How an antibody meets a bacterial RidA family protein: replacements at the interface, one trial at a time

The target is a RidA family protein from the bacterium Cloacibacillus evryensis, and the sequence used here may be one domain of it. Proteins of this family are best known for clearing reactive by-products of amino acid metabolism.

Target sequence: MAKNGTFHLGGNRMTRKVVNCDKVPPAIGSYSQGVWAGNLLFLTGVCGADAGSGEILGHGDIRVETKAAMETAKAMLASEGLTFDNVVNARIYITSFDDFKKIDEVYRSYFTAPYPARATVETAKLADGAHVEIVFVAYKE

The binder is an antibody Fv, a heavy and a light variable domain. Residues are numbered sequentially along each chain, so the numbers don't follow an antibody numbering scheme.

Starting design: VH: EVQLVQSGAEVKKPGSSVKVSCKASGYDFLFQAIHWVRQAPGQSLEWIGYIYPAFGLTDYNQKFKNRATLTVDNPTNTAYMELSSLRSEDTAFYYCVNPGYDNDYWGQGTLVTVSS VL: DIQLTQSPSTLSASVGDRVTITCRASESADDGDYNKITWFQQKPGKAPKLLMYAVSNLASGVPSRFSGSGSGTEFTLTISSLQPDDFATYYCQQRYGGRNSFGQGTKVEVK

In silico complex, binder last:
Amino acid sequence: MAKNGTFHLGGNRMTRKVVNCDKVPPAIGSYSQGVWAGNLLFLTGVCGADAGSGEILGHGDIRVETKAAMETAKAMLASEGLTFDNVVNARIYITSFDDFKKIDEVYRSYFTAPYPARATVETAKLADGAHVEIVFVAYKE
Amino acid sequence: EVQLVQSGAEVKKPGSSVKVSCKASGYDFLFQAIHWVRQAPGQSLEWIGYIYPAFGLTDYNQKFKNRATLTVDNPTNTAYMELSSLRSEDTAFYYCVNPGYDNDYWGQGTLVTVSS
Amino acid sequence: DIQLTQSPSTLSASVGDRVTITCRASESADDGDYNKITWFQQKPGKAPKLLMYAVSNLASGVPSRFSGSGSGTEFTLTISSLQPDDFATYYCQQRYGGRNSFGQGTKVEVK
Repeated sequence: MAKNGTFHLGGNRMTRKVVNCDKVPPAIGSYSQGVWAGNLLFLTGVCGADAGSGEILGHGDIRVETKAAMETAKAMLASEGLTFDNVVNARIYITSFDDFKKIDEVYRSYFTAPYPARATVETAKLADGAHVEIVFVAYKE
Repeated sequence: EVQLVQSGAEVKKPGSSVKVSCKASGYDFLFQAIHWVRQAPGQSLEWIGYIYPAFGLTDYNQKFKNRATLTVDNPTNTAYMELSSLRSEDTAFYYCVNPGYDNDYWGQGTLVTVSS
Repeated sequence: DIQLTQSPSTLSASVGDRVTITCRASESADDGDYNKITWFQQKPGKAPKLLMYAVSNLASGVPSRFSGSGSGTEFTLTISSLQPDDFATYYCQQRYGGRNSFGQGTKVEVK
């Protein structure tokens, strides 16, 4: 076996263990719906998208859009046998902090204390005309 | 696979209402919108609106907003389109549509004829 | 609230011809990642059939003689070599936030 300073390359690429939930829009770009790294599940950012067409729902009503985003995440978690109780981190991207209270009211209704670690950031623009996008990391023992 | 099966043709008098049903199968009904589109014989397609079953969320073409009502019965995977105050100009084929990312599924169409 | 205007309204062509149909939107609906201009084919007595989605992608089972292009407010559907099965009416559609608009249609008929 290598003793010290020997470069150890096994010759194999890591194969990603991915999420393939059919209740949410398929991954049509250079991304997966989610990827497992050990016991951590890194989910793609969720928007309030129609599961068939990918259209953002509730355009102009941020509570509806946020609910659709959260239900999308719920479906992805459930496809892996998880719930929001498994979520340990959330990053919330919004296009206006004027919407924050409305988004937070919907978001928090999916959790019980203690809550996941969280950051919220205002951005200039989100994909597909979304006004909220949420990125979750979940953990399974 | 995905199938949308609509109720049969109807003949109606002016001033009455019609309710067309659309039973969906082969996909998760709650999380995909059902759209309604009409086409008068020999004419262009005209979007009426959509309903997203999980929340009952609707949006309508402004032309129809005061006369069209979209509903769902989630236990039976059935969508409904009701059009009130019918006029002869409402004579058309009415379609339910499940738009997909790379494929659309259309019902077979329901002819509604409005005549005196 | 985007209006779509197709041209021409009617097009006479022969088998083997190259056919181009134009769809013009009253305003751009670019919402970040891609346009959602969609093309349909319709034959008499049948529901419309999806041909193209997201401007340039072929729908499942659609022959490669169909192609789409465009950006901003101008979009085209091209049939590189018209076949007997291609005599039909073609519609463009804009999808934005769940709302739909249709062009008025282009009938491709035998010359």

The site on the target combines helical residues V64, K67, A68, E71, T72 and A75 with nearby loops: the stretch from A49 to H59, plus D22, K23, K125, D128, G129 and H131. In the starting design, heavy F55 and L57 lie against the helix, while heavy F31, A33 and Y101 make backbone hydrogen bonds to the loop at A51, D50 and G52. Light G97 and G98 each make a backbone hydrogen bond to target E55. Light D31 and D33 sit close to target D128, which carries the same charge.

Contacts and outcomes alike are computed by a structure prediction model, not measured, and real binding may differ. In each trial, replacements are made on the best design so far, called the parent, and the result is compared with it.

Trial 1. What happens with heavy Q32→L / light Y34→M? Heavy Q32, in the first heavy loop, packs against target A51 and G52. Light Y34, in the first light loop, packs against target D128.

Prediction: the pair comes out behind, and the parent stays. The model finds no placement it trusts, so the new contacts can't be read. One possible reason is that both replacements give up polar groups beside a polar, partly charged surface, but the trial can't say which of the two matters more.

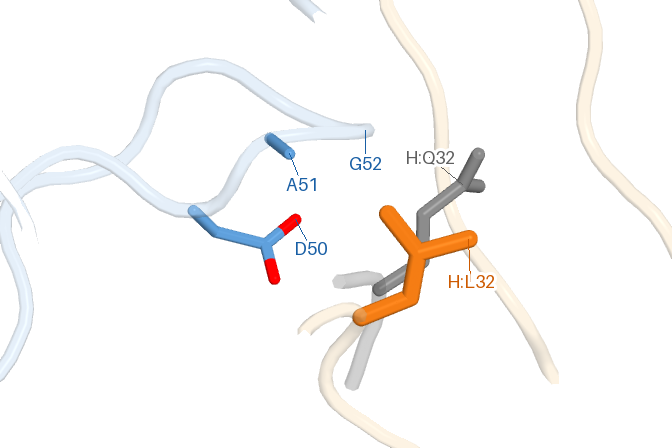
Close-up of heavy Q32→L, with the old side chain in gray, the new one in orange and target residues D50, A51 and G52 in blue. Each close-up shows one of several predicted models, with close polar atoms joined by dashes; the text goes by what most predictions agree on, which may be fewer bonds.

Trial 2. What happens with light K36→R / light G97→Y? Light K36, in the first light loop, only grazes target E55. Light G97, in the third light loop, has no side chain and meets E55 through its backbone.

Prediction: this comes out far ahead, and both replacements are carried forward. R36 now packs against E55. Y97 keeps the backbone hydrogen bond, lays its side chain against I56, H59, G129 and H131, and hydrogen-bonds to the backbone of G129. The large aromatic side chain probably fills space that glycine leaves empty, though the share owed to each replacement is unknown.

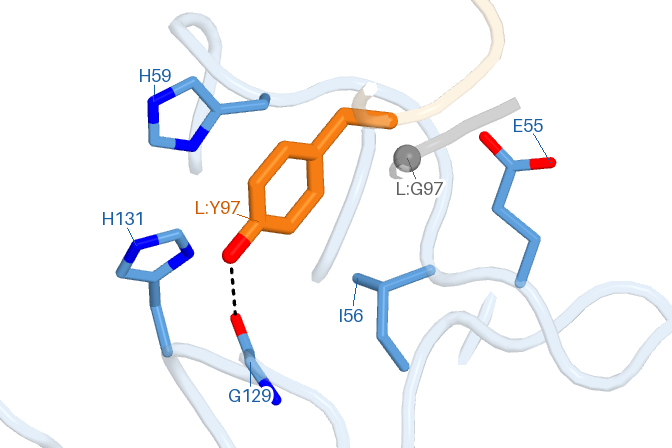
Close-up of light G97→Y, with target residues E55, I56, H59, G129 and H131.

Trial 3. What happens with light Y97→R? The tyrosine now at this position touches I56, H59, G129 and H131, and hydrogen-bonds to E55 and G129.

Prediction: the arginine version comes out far behind, so Y97 stays. R97 keeps only a hydrogen bond to H59, and heavy D28 and F31 lose their contacts with K23, as F31 does with A75. Arginine is long and charged but has no aromatic ring, which may be why it doesn't replace the tyrosine's broad contact.

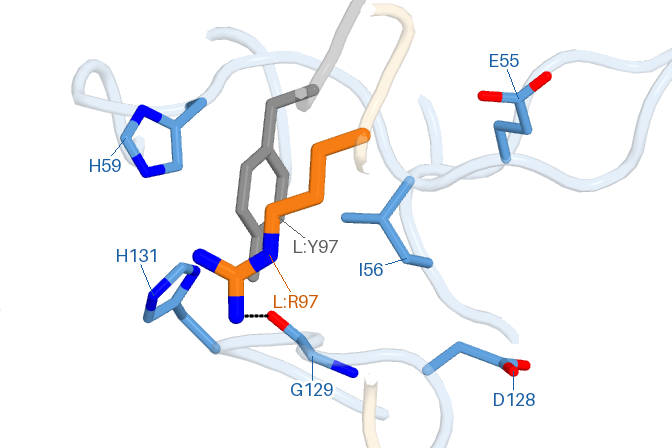
Close-up of light Y97→R, with target residues E55, I56, H59, D128, G129 and H131.

Trial 4. What happens with light Y96→R / light Y97→H? Light Y96 packs against target H59, next to the wide contact made by Y97.

Prediction: far behind again, and the parent is unchanged. R96 merely skims E55. H97 still packs against H59 and G129 and hydrogen-bonds to the backbone of I56, but the contact with H131 and the backbone bond to E55 are gone. Histidine's smaller side chain may cover less of the surface, although the change at 96 could share the blame.

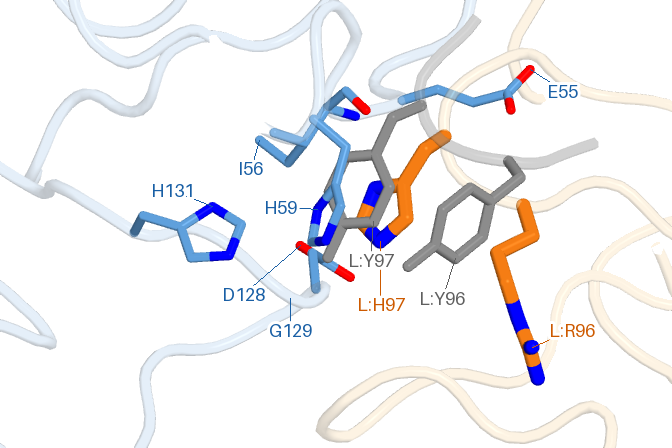
Close-up of light Y96→R and light Y97→H, with target residues E55, I56, H59, D128, G129 and H131.

Trial 5. What happens with heavy F55→V? Heavy F55, in the second heavy loop, rests on K67 and A68 of the target helix.

Prediction: the two come out level, and F55 is kept. V55 packs against K67 and E71, and heavy Y50 gains a hydrogen bond to the backbone of G58. Valine is smaller but still hydrophobic, which may be enough here.

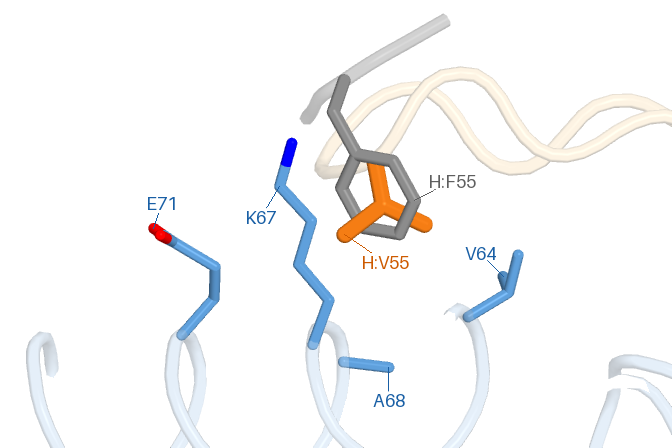
Close-up of heavy F55→V, with target residues V64, K67, A68 and E71.

Trial 6. What happens with heavy D28→E? Heavy D28, in the first heavy loop, forms a salt bridge with target K23 but also lies near D22, which has the same charge.

Prediction: no real difference, so the parent stays. E28 packs against both D22 and K23, still near the like charge of D22, and the salt bridge no longer appears. The replacement keeps the negative charge, which plausibly explains why the outcome hardly moves.

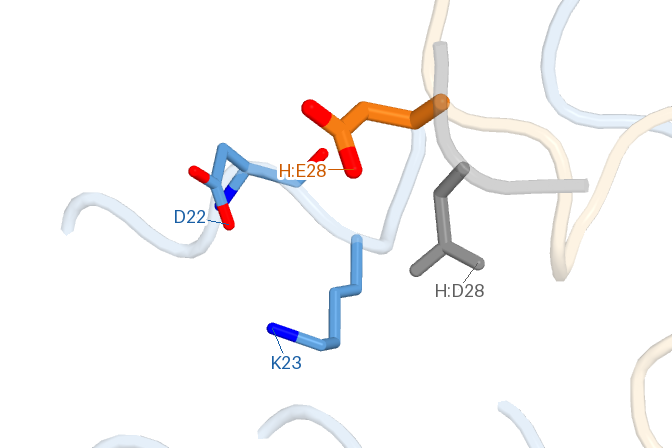
Close-up of heavy D28→E, with target residues D22 and K23.

Trial 7. What happens with light Y96→A? This tyrosine packs against target H59.

Prediction: alanine comes out level, and Y96 is retained. A96 loses the contact with H59 but makes a backbone hydrogen bond to E55. On the heavy chain, F31 loses E71 and Y101 loses I28. The tyrosine side chain seems to add little at this position, perhaps because its neighbor Y97 also covers H59.

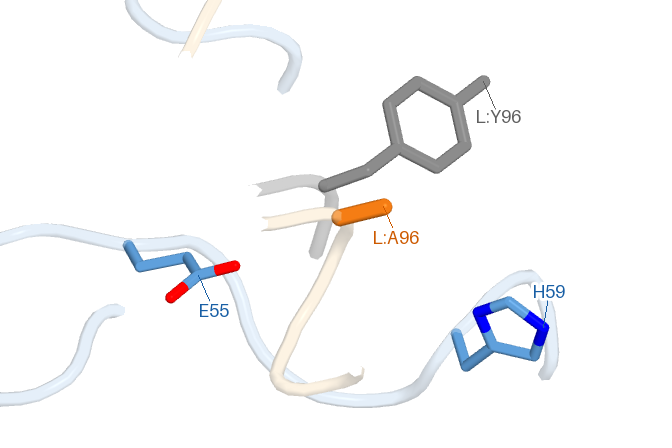
Close-up of light Y96→A, with target residues E55 and H59.

Trial 8. What happens with light N100→H? Light N100, late in the third light loop, has no steady contact with the target.

Prediction: histidine comes out ahead and joins the parent. H100 hydrogen-bonds to E55, and light R95 now packs there too. Heavy P99 gains a backbone hydrogen bond to S53 and heavy D28 packs against D22, while light Y97 loses its backbone bond to E55. Histidine is larger than asparagine and can carry a positive charge, either of which may suit the acidic E55.

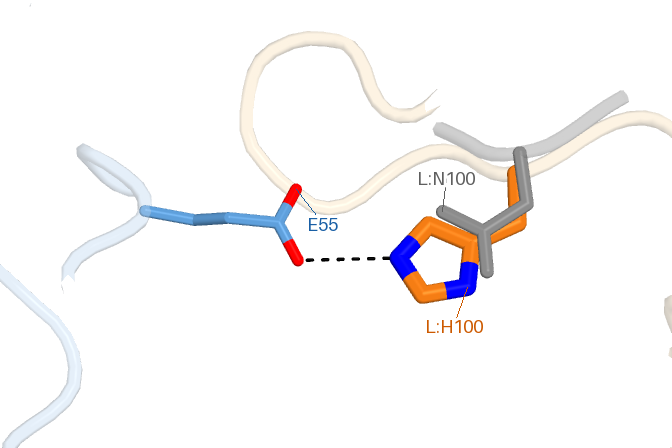
Close-up of light N100→H, with target residue E55.

Trial 9. What happens with heavy L57→Y? Heavy L57, in the second heavy loop, packs against V64 on the target helix.

Prediction: tyrosine comes out ahead, and the parent now carries it. Y57 packs against G58 as well as V64, and heavy F55 also reaches V64. The likely reason is size: the larger aromatic side chain touches both the helix and the loop.

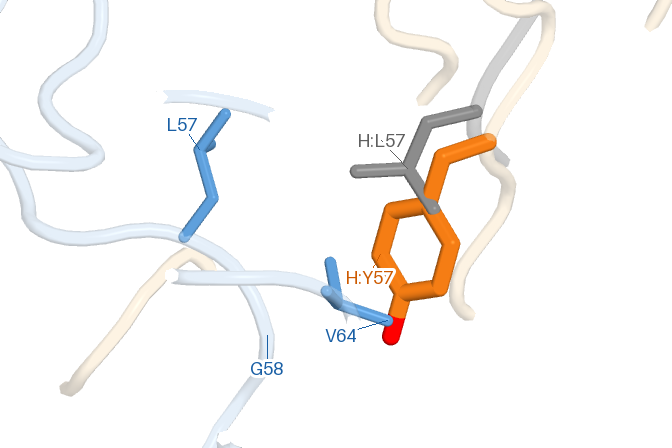
Close-up of heavy L57→Y, with target residues L57, G58 and V64.

Trial 10. What happens with heavy Y101→I? Heavy Y101, in the third heavy loop, makes a backbone-to-backbone hydrogen bond with G52 and packs against S53.

Prediction: the outcome is a tie, and Y101 stays. I101 keeps both contacts. Since the hydrogen bond runs through the backbone, it probably depends little on the side chain.

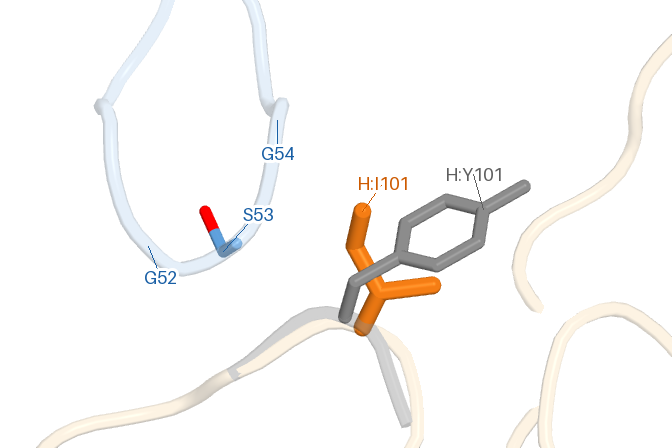
Close-up of heavy Y101→I, with target residues G52, S53 and G54.

Trial 11. What happens with heavy P99→N? Heavy P99 meets S53 through a backbone-to-backbone hydrogen bond.

Prediction: asparagine comes out about even, leaving the parent as it was. N99 keeps the bond. Heavy Y50 gains a hydrogen bond to the backbone of G58 and heavy Y52 gains A68, while light R95 loses E55. Here too the contact belongs to the backbone, which may be why the replacement is tolerated.

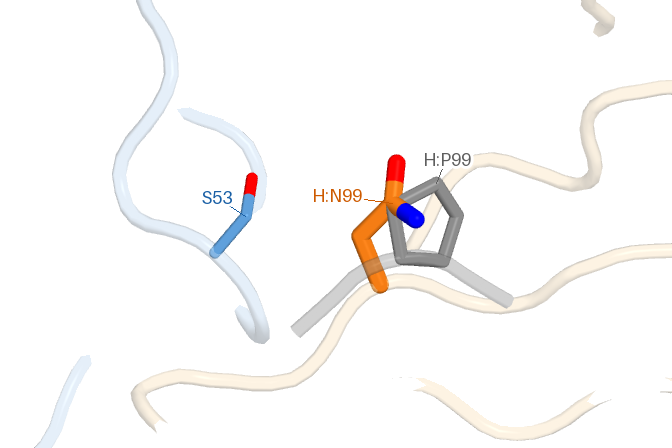
Close-up of heavy P99→N, with target residue S53.

Trial 12. What happens with light R99→H? Light R99, in the third light loop, packs against target H59 and hydrogen-bonds to it.

Prediction: the replacement neither gains nor loses ground, and R99 remains. H99 still packs against H59 but without the hydrogen bond, so that bond seems to count for little in the prediction.

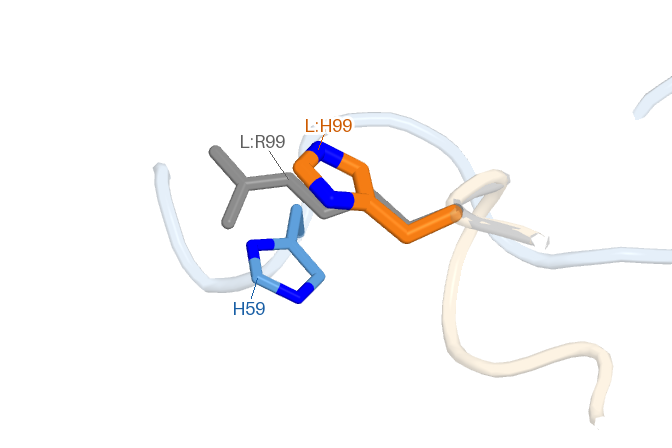
Close-up of light R99→H, with target residue H59.

Trial 13. What happens with light R95→N? Light R95, in the same loop, packs against target E55.

Prediction: asparagine comes out behind, and R95 stays. N95 still touches E55, but the backbone bonds from heavy P99 to S53 and from light G98 to E55 disappear, while heavy Y50 gains a bond to the backbone of G58. Asparagine has no positive charge to set against E55, a likely part of the cost.

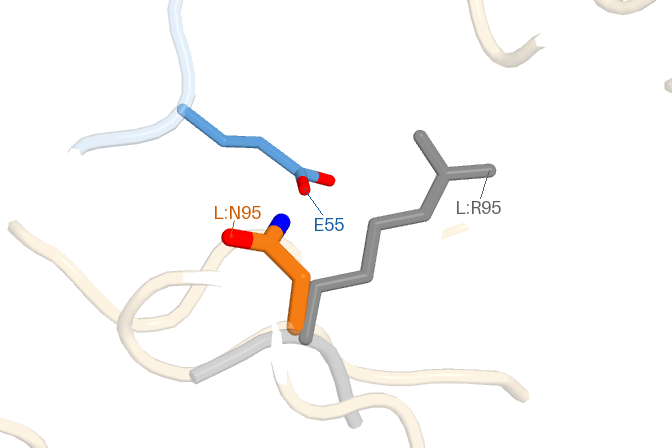
Close-up of light R95→N, with target residue E55.

Trial 14. What happens with heavy F31→Q / light R95→Y? Heavy F31 packs against K23, E71 and A75 and shares a backbone hydrogen bond with A51. Light R95 packs against E55.

Prediction: the pair comes out far behind, and neither replacement is kept. Q31 holds K23 and the bond to A51 but loses E71 and A75. Y95 packs against E55 and hydrogen-bonds to the backbone of I56, yet light R36 loses its contacts with G54 and E55, and light G98 its bond to E55. Losing the positive charge at 95 and the aromatic ring at 31 may both hurt; the trial doesn't separate them.

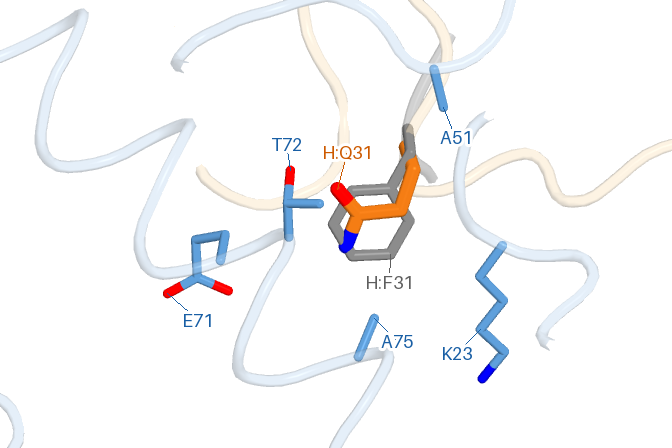
Close-up of heavy F31→Q, with target residues K23, A51, E71, T72 and A75.

Trial 15. What happens with heavy Y101→F? This removes only the tyrosine's hydroxyl group, at the residue that bonds to G52 and packs against S53.

Prediction: phenylalanine comes out level, and Y101 is kept. F101 holds the backbone bond to G52 but no longer packs against S53. The hydroxyl therefore appears dispensable.

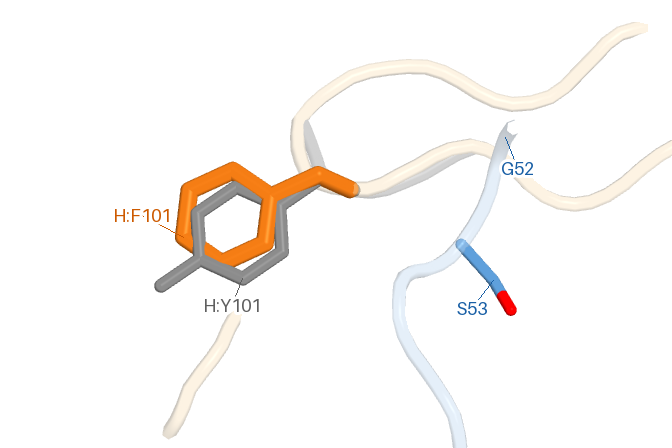
Close-up of heavy Y101→F, with target residues G52 and S53.

Trial 16. What happens with heavy Y52→L / heavy Y101→W? Heavy Y52, in the second heavy loop, packs against target L57. Heavy Y101 has the same contacts as in the previous trial.

Prediction: this pair comes out far behind, and the parent stands. L52 still packs against L57, and W101 keeps its contacts and adds G54. Heavy Y50 gains a bond to the backbone of G58, and heavy F55 loses E71. These contacts don't explain so large a drop, and the trial can't assign it to either replacement.

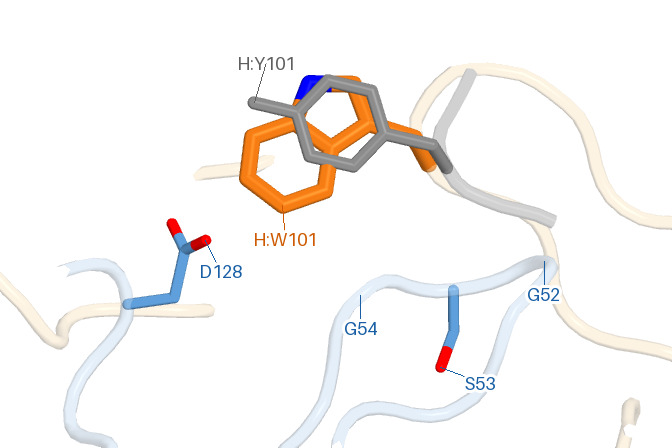
Close-up of heavy Y101→W, with target residues G52, S53, G54 and D128.

The best design overall is the parent from trial 9. It carries light K36→R, light G97→Y, light N100→H and heavy L57→Y, and it comes out far ahead of the starting design in the prediction.

Final design: VH: EVQLVQSGAEVKKPGSSVKVSCKASGYDFLFQAIHWVRQAPGQSLEWIGYIYPAFGYTDYNQKFKNRATLTVDNPTNTAYMELSSLRSEDTAFYYCVNPGYDNDYWGQGTLVTVSS VL: DIQLTQSPSTLSASVGDRVTITCRASESADDGDYNRITWFQQKPGKAPKLLMYAVSNLASGVPSRFSGSGSGTEFTLTISSLQPDDFATYYCQQRYYGRHSFGQGTKVEVK

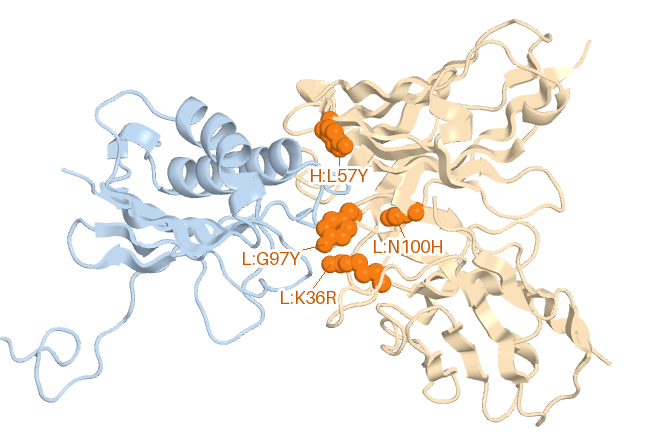
The whole final complex, with the target in pale blue, the binder in pale orange and the side chains that differ from the start as orange spheres.

What does this target want from a binder? The predictions favor a large aromatic side chain at light 97, against I56, H59, G129 and H131. Tyrosine serves there, arginine alone does far worse, and histidine fails in company with a change at 96. Around the acidic E55 they favor side chains that can carry positive charge: histidine at light 100, and arginine at light 95, where asparagine falls behind. Arginine at light 36 fits the same pattern, but it was tried only together with G97→Y. Against the helix, tyrosine at heavy 57 is favored over leucine.

Other positions are more forgiving. Heavy 55 accepts valine, heavy 28 accepts glutamate, heavy 99 accepts asparagine, and heavy 101 accepts isoleucine or phenylalanine. On the light chain, 96 accepts alanine and 99 accepts histidine. What the predictions advise against is giving up the tyrosine at light 97 or the positive charge at light 95. Caution also suits heavy 31, 32 and 52 and light 34, where the replacements tried were part of losing pairs, so their own effects remain open.